# Side-chain changes in an antibody Fv modelled against a Breoghania protein-tyrosine-phosphatase

Target sequence (possibly a single domain of the phosphatase): MCNVLFVCPDNAVLGPMAEACLNRAACGEMRAFSAAVHPAGRLHPRVERLLRGRGHATDALQPKSWEIFALPHAPAPDLLIGLGLRLPFVEPEWNGHPQRRHWHLTALDGDPAAGDIPALYQAIKTAVSDFLLDENGPPMRRAG

Starting Fv: VH: EVQLQQSGAELVRPGALVKLSCKASGFTFSSNYIHWVKQRPEQGLELIGWIKPSRGYIIYDPKFQDKASITADTSSNTAYLQLSSLTSEDTAVYYCAREERDPLDYWGQGTTLTVSS VL: DIKMTQSPSSMSASLGESVTITCKASRDIDDELSWYQQKPWKSPKTLIYYADKLADGVPSRFSGSGSGQDYSLTISSLESDDTATYYCLQLYSDAGTFGSGTKLELK

Predicted complex (target, then binder):
């Protein structure tokens, strides 16, 4: 039971896609969440529709601050994955000791919302699939 | 039974405004997408835009951004298409169609709009 | 802005024949293509979703194929009831685009 937190620029595009893809593919071994330092006001409408059309659960997807995951009783991250940004120098005080990674998305060039959202989805889907198949990827156990 | 019941035919003057309705039953209206489609006489189909009521998302084809206004009333399970500054080019049949998971999987019967002086 | 090139614009065919209608997108649309049938004076009916998935209640003599930019609808064992206009639709973009339609008449 590994908690994976995707951290992305605004949690309206990249994070929601990664969260949905990992939660569908990870059969109870992992739980994915997504967040941003500066979340948008709403999920990008194209992202919500694309994910539903591809069979993902979308009702719980919404932009949220990564500081929520440092609150008491929040799911403590075991792994932080940066999408489309470097993790900020100053982080919330996590309830655990997460490892940190960064995913390089070759389809991403500039603002995700201005880009080719279906192409970003395919890149993220591939990155999630590679992560789950890689022996160095998903095997983190929860601290505690 | 899934049903999309559209409002009746409209005859209006140029420059007027009209509001067409599409009442849904037999499915969860607010969590689905409702598309609006235009068909001019003896012509093909054009997507106007869509709404997802539960999230308040509305998308328009750029051709219709200054012509159409899509709204919904979740208390009555009804989607609306408002058309403004009507011209003869707006004379058409207008359809609403549902997208649950698969695109446009159910269509209303259509509403005929005639714009005539 | 995704353009859909549907061909042919019209065709005639005999009962029992097989026909193929094509749609070409101006870019890869990742199987986000559907096919619709519209008979005179009626609302469209859905035939095919996601390039090749048959909609409920549609006879198996209708089939879809293709990927990337190139998609086809095949109607085998044509019946007189198949006289209709057929449209493809891409929903890869935000609002989507219909093809221009193919009018099928049986001799």
């Amino acid at each position: 039971m590994c908690n994976v937190l995707f951290v992305c620029p605004d949690n309206a595009v990249l994070g929601p896609m990664a969260e949905a893809c990992l939660n569908r593919a990870a059969c109870g071994e992992m739980r994915a969440f997504s967040a941003a330092v500066h979340p948008a006001g709403r999920l990008h409408p194209r992202v919500e529709r694309l994910l539903r059309g591809r069979g993902h659960a979308t009702d719980a997807l919404q932009p949220k601050s990564w500081e929520i995951f440092a609150l008491p009783h929040a799911p403590a991250p075991d792994l932080l994955i940066g999408l489309g940004l470097r993790l900020p120098f100053v982080e919330p005080e996590w309830n655990g000791h997460p490892q940190r990674r960064h995913w390089h998305l070759t389809a991403l060039d500039g603002d995700p919302a201005a880009g080719d959202i279906p192409a970003l989805y395919q890149a993220i889907k591939t990155a999630v699939s590679d992560f789950l198949l890689d022996e160095n990827g998903p095997p983190m156990r929860r601290a505690g | 039974e899934v049903q999309l019941q559209q409002s009746g035919a409209e005859l209006v003057r140029p420059g007027a405004l009209v509001k067409l309705s599409c009442k849904a039953s037999g499915f969860t209206f607010s969590s689905n997408y409702i598309h609006w489609v235009k068909q001019r006489p003896e012509q093909g189909l054009e997507l106007i835009g869509w709404i997802k009521p539960s999230r308040g998302y509305i998308i328009y084809d750029p051709k219709f951004q200054d012509k159409a206004s899509i709204t919904a009333d979740t208390s009555s399970n009804t989607a609306y298409l408002q058309l403004s500054s009507l011209t003869s080019e707006d004379t058409a049949v207008y359809y609403c169609a549902r997208e649950e998971r698969d695109p446009l999987d159910y269509w209303g019967q259509g509403t005929t709009l005639t714009v005539s002086s | 802005d995704i353009k859909m090139t549907q061909s042919p614009s019209s065709m005639s065919a005999s009962l029992g024949e097989s026909v193929t209608i094509t749609c070409k997108a101006s870019r890869d649309i990742d199987d986000e293509l559907s096919w619709y049938q519209q008979k005179p004076w009626k609302s469209p009916k859905t035939l095919i979703y996601y390039a090749d998935k048959l909609a409920d209640g549609v006879p198996s003599r209708f089939s879809g194929s293709g990927s990337g930019q190139d998609y086809s609808l095949t109607i085998s064992s044509l019946e007189s009831d198949d006289t209709a206009t057929y449209y493809c639709l891409q929903l890869y973009s935000d609002a989507g685009t219909f093809g221009s339609g193919t009018k099928l008449e049986l001799k």

The site on the target was rich in arginine. It comprised helical residues P45, R46, E48, R49, R52, G53, R54, P118, A119 and Q122, and loop residues R42, L43, D59 and D116.

Binder residues are labelled VH or VL, and unlabelled residues belong to the target. Numbering is sequential along each chain and follows no antibody scheme. All structures and binding outcomes below were computed, and none was measured.

## 1. VL Y92->M and VL D94->P

In CDR-L3 of the starting design, VL Y92 hydrogen-bonded to D116, packed against P118 and made a backbone hydrogen bond to R46. VL D94 made a backbone hydrogen bond to R49.

The two changes were predicted to be damaging. No reliable binding pose emerged, so new contacts could not be assigned. Methionine lacks the ring and hydroxyl of tyrosine, and proline constrains the backbone, so either could have disturbed the loop.

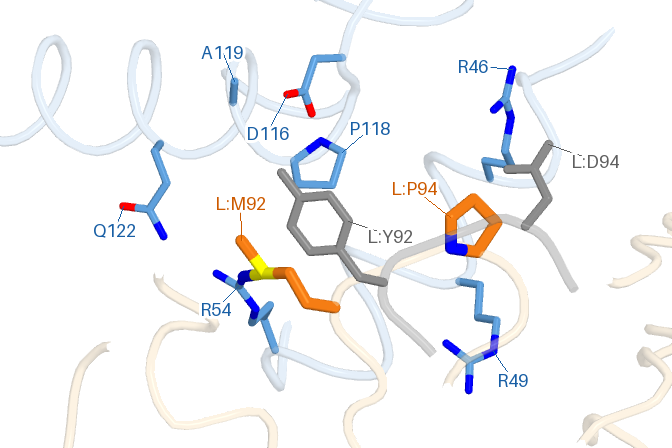
VL Y92->M and VL D94->P near R46, R49, D116 and P118, with old side chains in gray, new ones in orange and target residues in blue. These views use one predicted model apiece and draw its polar contacts as dashes; some don't hold up in repeat predictions, and the text doesn't count them.

## 2. VH R55->Y and VL E32->Y

VH R55, in CDR-H2, packed against E48, formed a salt bridge with it and hydrogen-bonded to the backbone of T58 and L61. VL E32, in CDR-L1, formed salt bridges with R46 and R54 and lay against the latter.

Relative to the start, this design was expected to hurt binding, and its placement was uncertain. Both changes removed a charged partner of the target, but their effects could not be separated here.

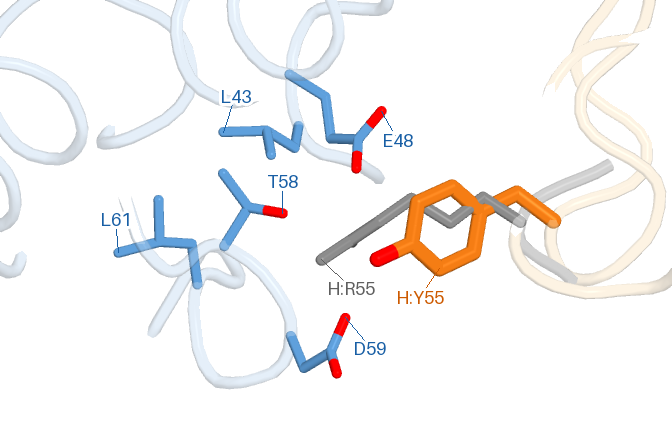
VH R55->Y, overlaid on the earlier design's pose, near E48, T58 and L61.

## 3. VH E99->H and VL L91->Y

VH E99, in CDR-H3, formed a salt bridge with R49. VL L91, in CDR-L3, made a backbone hydrogen bond to R46.

This pair was predicted to be damaging and gave no dependable model of the complex. Histidine would have deprived R49 of an acidic partner, while tyrosine may have been too bulky nearby.

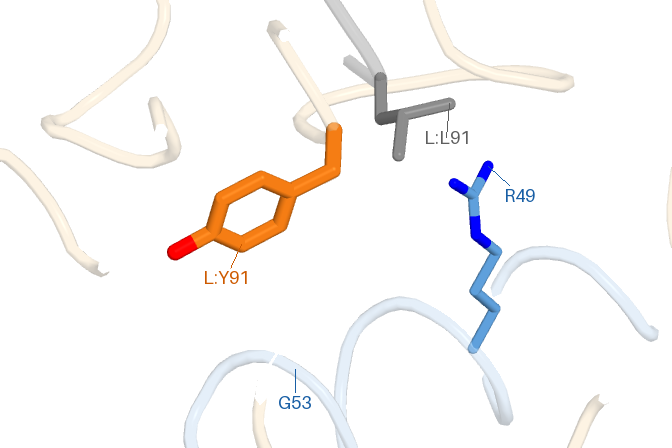
VL L91->Y with target residues R49 and G53.

## 4. VH Y57->R and VH E99->L

VH Y57, in CDR-H2, packed against R42, L43, P45 and E48 and hydrogen-bonded to the L43 backbone. VH E99 was paired with R49.

The changes were expected to hurt greatly, and the starting design remained the best so far. Without a trustworthy pose, the cause could only be inferred: a broad aromatic contact and a salt bridge were removed together, and a positive charge was introduced near R42.

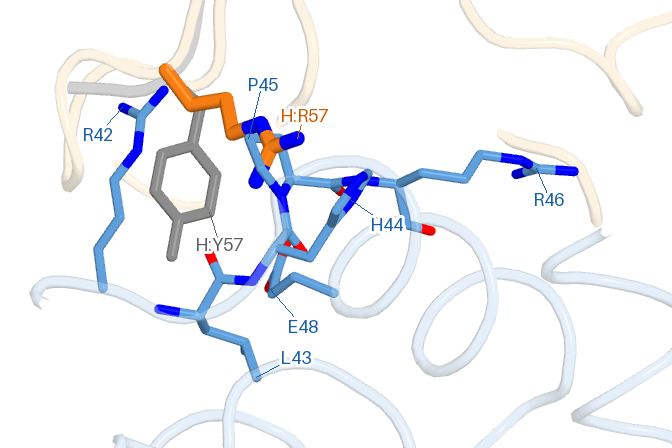
VH Y57->R, placed on the earlier design's pose, beside R42, L43, P45 and E48.

## 5. VL Y92->W

This design changed only VL Y92, which contacted R46, D116 and P118.

Tryptophan was predicted to be damaging, and the Fv could not be positioned with confidence. An aromatic ring alone was apparently insufficient. The larger indole may have fitted poorly against P118 or failed to reproduce the hydrogen bond to D116.

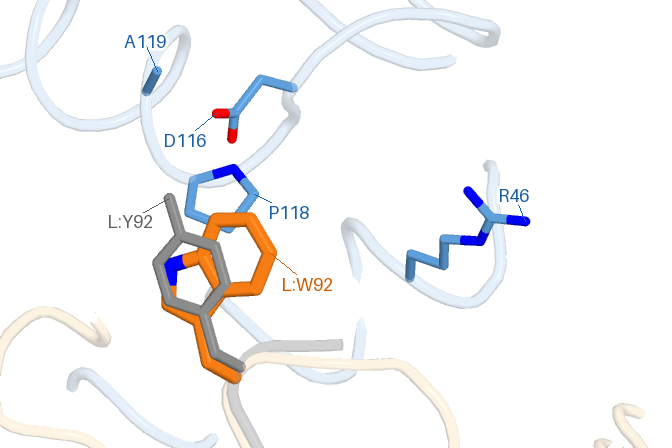
VL Y92->W near R46, D116 and P118.

## 6. VL L91->D

VL L91 had contributed only its backbone hydrogen bond to R46.

Aspartate was predicted to be highly advantageous, and this design replaced the start as the best so far. VL D91 kept the backbone bond and added a salt bridge to R49. Elsewhere, VH N32 gained a hydrogen bond to R52, and VL E32 ceased to pack against R54.

The likely reason for the gain was that a short acidic side chain supplied R49 with another counter-charge, which leucine could not do.

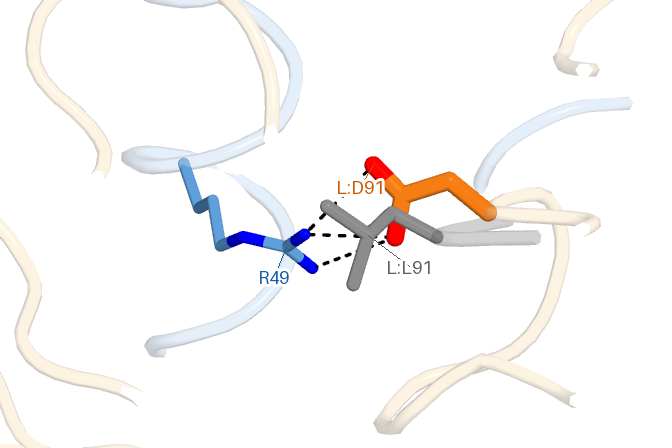
VL L91->D with target residue R49.

## 7. VH R55->Y

This change was now made alone, on the design carrying VL D91. It removed the arginine that paired with E48 and reached the backbone of T58 and L61.

The predicted damage was large, and no credible pose was obtained. Tyrosine cannot balance the charge of E48, which suggested that this acidic spot on a largely basic surface needed its positive partner.

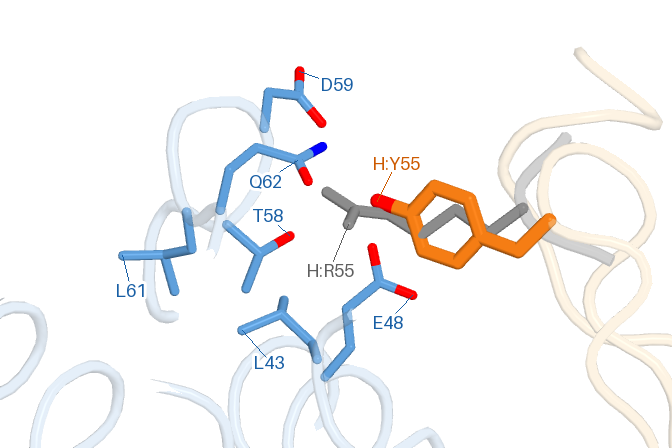
VH R55->Y, superimposed on the earlier design's pose, near E48, T58 and L61.

## 8. VH Y57->P and VL E32->D

VH Y57 covered the patch formed by R42, L43, P45 and E48. In the best design so far, VL E32 had a salt bridge to R54.

Together, the changes were expected to hurt severely, and the binding mode was unresolved. Proline would offer much less packing surface and could distort CDR-H2. Aspartate preserved the charge at VL 32 but shortened its reach, so either change might have contributed.

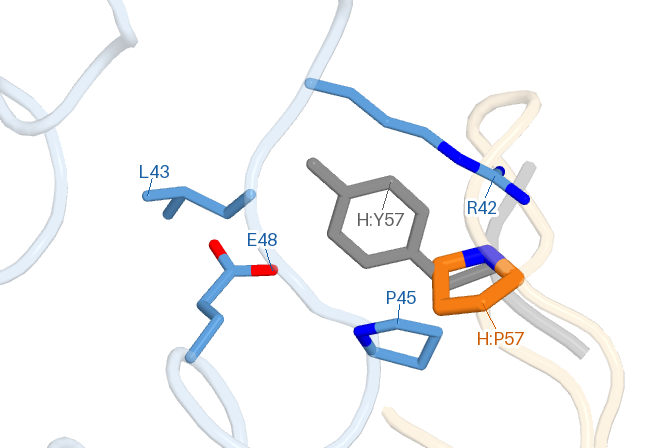
VH Y57->P beside R42, L43, P45 and E48.

## 9. VL D91->T and VL Y92->D

VL D91 formed a salt bridge with R49, while VL Y92 hydrogen-bonded to D116 and packed against D116 and P118. Both made backbone hydrogen bonds to R46.

This combination was predicted to be very damaging and yielded no reliable complex. Moving the acid along by one residue plausibly cost both the R49 pairing and the ring packing, and may have placed like charges together at D116.

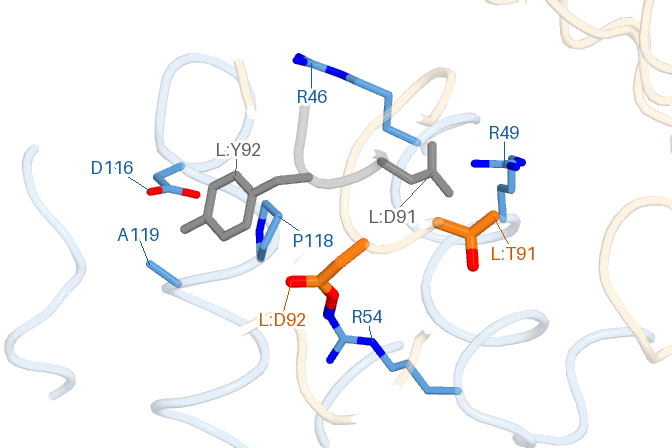
VL D91->T and VL Y92->D near R46, R49, D116 and P118.

## 10. VH S31->E and VL Y50->T

VH S31, in CDR-H1, made a backbone hydrogen bond to R52. VL Y50, in CDR-L2, only grazed R54 in the best design so far.

The pair was expected to help, and both changes were carried forward. VH E31 retained the backbone bond, and VL T50 had no persistent target contact. VL D94 gained a salt bridge to R46. Hydrogen bonds were lost from VH R55 to the T58 and L61 backbone, and from VL D30 to Q122.

Contacts at the changed positions did not explain the gain. Extra negative charge near R52 may have contributed, but neither change was tested alone.

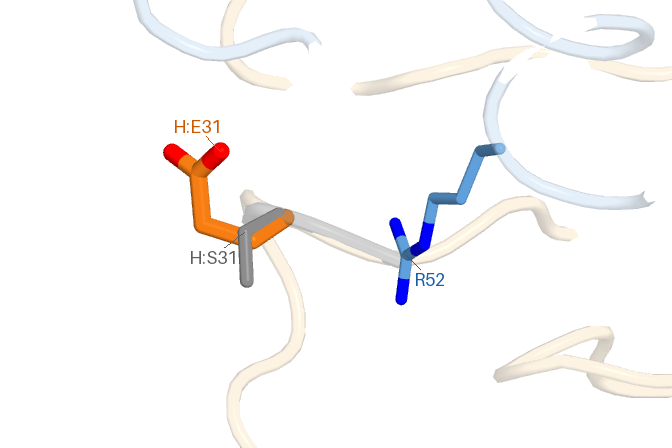
VH S31->E with target residue R52.

## 11. VH K52->E and VL D91->Y

VH K52, in CDR-H2, packed against E48 and formed a salt bridge with it, but also lay close to the like-charged R52. VL D91 paired with R49 and bonded to R46 through the backbone.

These changes were predicted to be strongly damaging, with no well-defined pose. Any relief of repulsion from R52 was probably outweighed by the removal of two salt bridges and the placement of an acid beside E48.

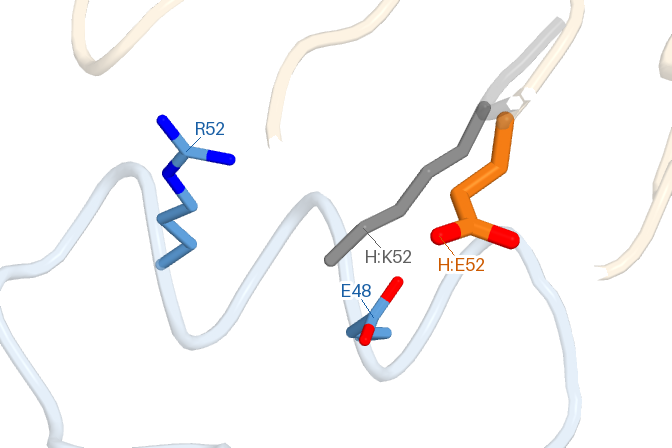
VH K52->E, overlaid on the earlier design's pose, between E48 and R52.

## 12. VH G56->D and VL E32->Y

VH G56, in CDR-H2, had only marginal contact with R42. VL E32 formed a salt bridge with R54.

The combination was predicted to be advantageous and became the best design so far. VH D56 made a backbone hydrogen bond to R42, and VL Y32 packed against R54. The salt bridges to R54 from both VL E32 and VL D30 were lost.

An aromatic ring can lie favorably against arginine, and the new acid may have suited the basic surroundings of R42, although the credit could not be divided. The result also suggested that VH R55->Y had been the main liability in design 2, which shared VL E32->Y.

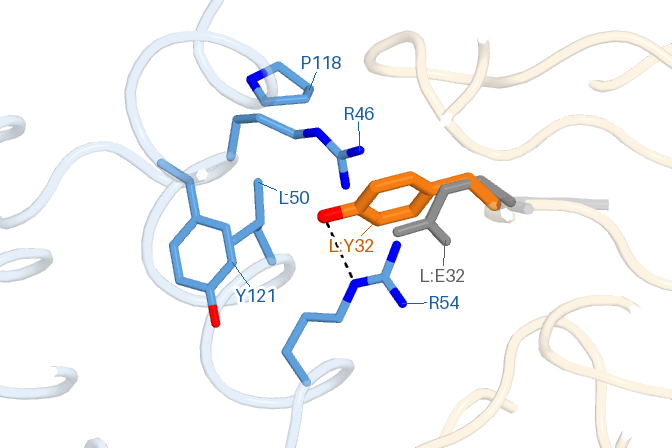
VL E32->Y near R46, R54 and P118.

## 13. VH K52->N and VL R27->K

VH K52 paired with E48 while sitting near R52. VL R27, in CDR-L1, formed a salt bridge with D116.

The changes were expected to hurt substantially, and the model did not settle on a convincing pose. Even a neutral replacement at VH 52 would forfeit the charge pairing with E48. Lysine kept the charge at VL 27, but its different geometry could also have played a part.

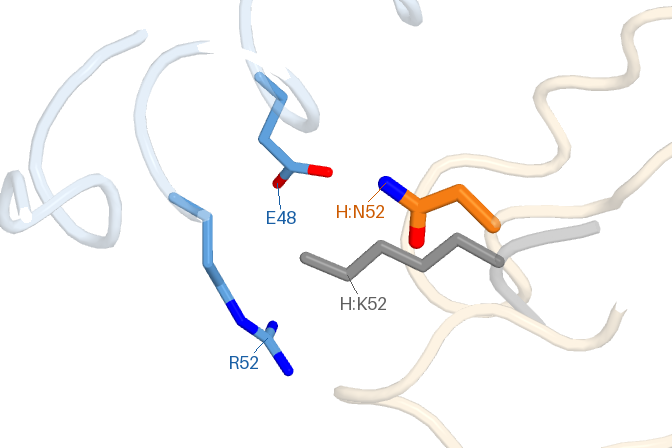
VH K52->N, placed on the earlier design's pose, near E48 and R52.

## 14. VH Y57->L

VH Y57 packed against R42, P45 and E48 and still hydrogen-bonded to the L43 backbone.

Leucine alone was predicted to be highly damaging and left the Fv without a dependable placement. Hydrophobicity was apparently not enough. Consistent with the arginine and proline designs, this patch seemed to favor a flat ring bearing a hydrogen-bonding group.

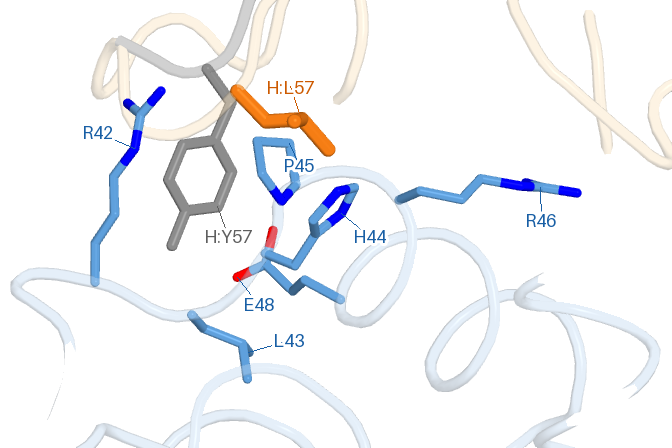
VH Y57->L, superimposed on the earlier design's pose, beside R42, L43, P45 and E48.

## 15. VL Y32->Q and VL D94->W

VL Y32 lay against R54. VL D94 packed against R46 and formed a salt bridge with it.

This pair was expected to hurt greatly and was not kept. No reliable contacts could be assigned, but the loss of ring packing, the loss of the R46 charge pair and crowding by tryptophan were all possible causes.

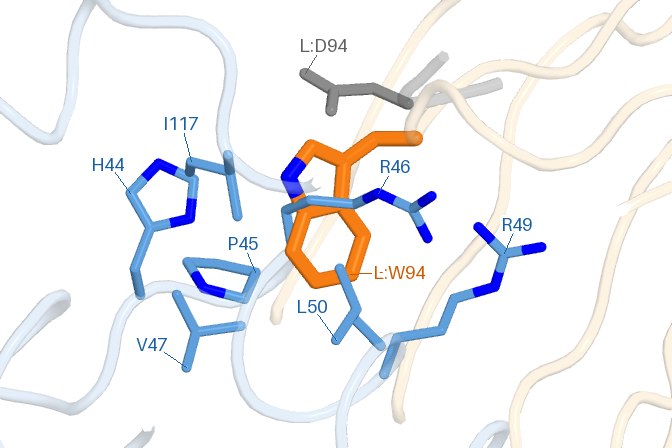
VL D94->W, overlaid on the earlier design's pose, near P45, R46 and R49.

## The best design and what the target favored

Design 12 was the best overall, combining VH S31->E, VH G56->D, VL E32->Y, VL Y50->T and VL L91->D. It was predicted to bind far better than the start, although its modelled interface was only moderately confident.

Final sequence: VH: EVQLQQSGAELVRPGALVKLSCKASGFTFSENYIHWVKQRPEQGLELIGWIKPSRDYIIYDPKFQDKASITADTSSNTAYLQLSSLTSEDTAVYYCAREERDPLDYWGQGTTLTVSS VL: DIKMTQSPSSMSASLGESVTITCKASRDIDDYLSWYQQKPWKSPKTLIYTADKLADGVPSRFSGSGSGQDYSLTISSLESDDTATYYCLQDYSDAGTFGSGTKLELK

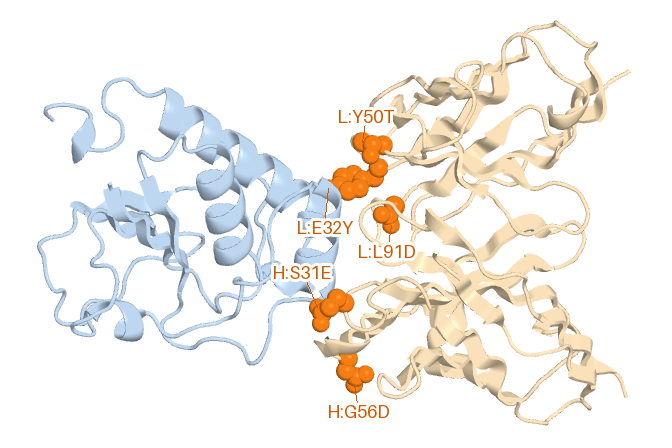
The final complex, with the target in pale blue, the binder in pale orange and side chains that differ from the start as orange spheres.

The predictions favored charges matched to individual target residues. R49 was met by the acids VL D91 and VH E99, and R46 by VL D94, with the clearest evidence for aspartate at VL 91. The acidic residues took basic partners: VH R55 and VH K52 at E48, and VL R27 at D116. Of these three, only VH R55 was tested alone.

Aromatic side chains supplied much of the packing. Single changes supported tyrosine at VH 57, against R42, P45 and E48, and at VL 92, against P118. VL Y32 lay against R54, while the untested VH Y33 and VH W50 flanked R49. R52 was held by hydrogen bonds from VH E31, VH N32 and VH E100.

The predictions argued against removing charged partners of E48 or R49, or replacing the tyrosines at VH 57 and VL 92, even with leucine and tryptophan, respectively. There was more latitude around R54, and at positions whose side chains had contributed little.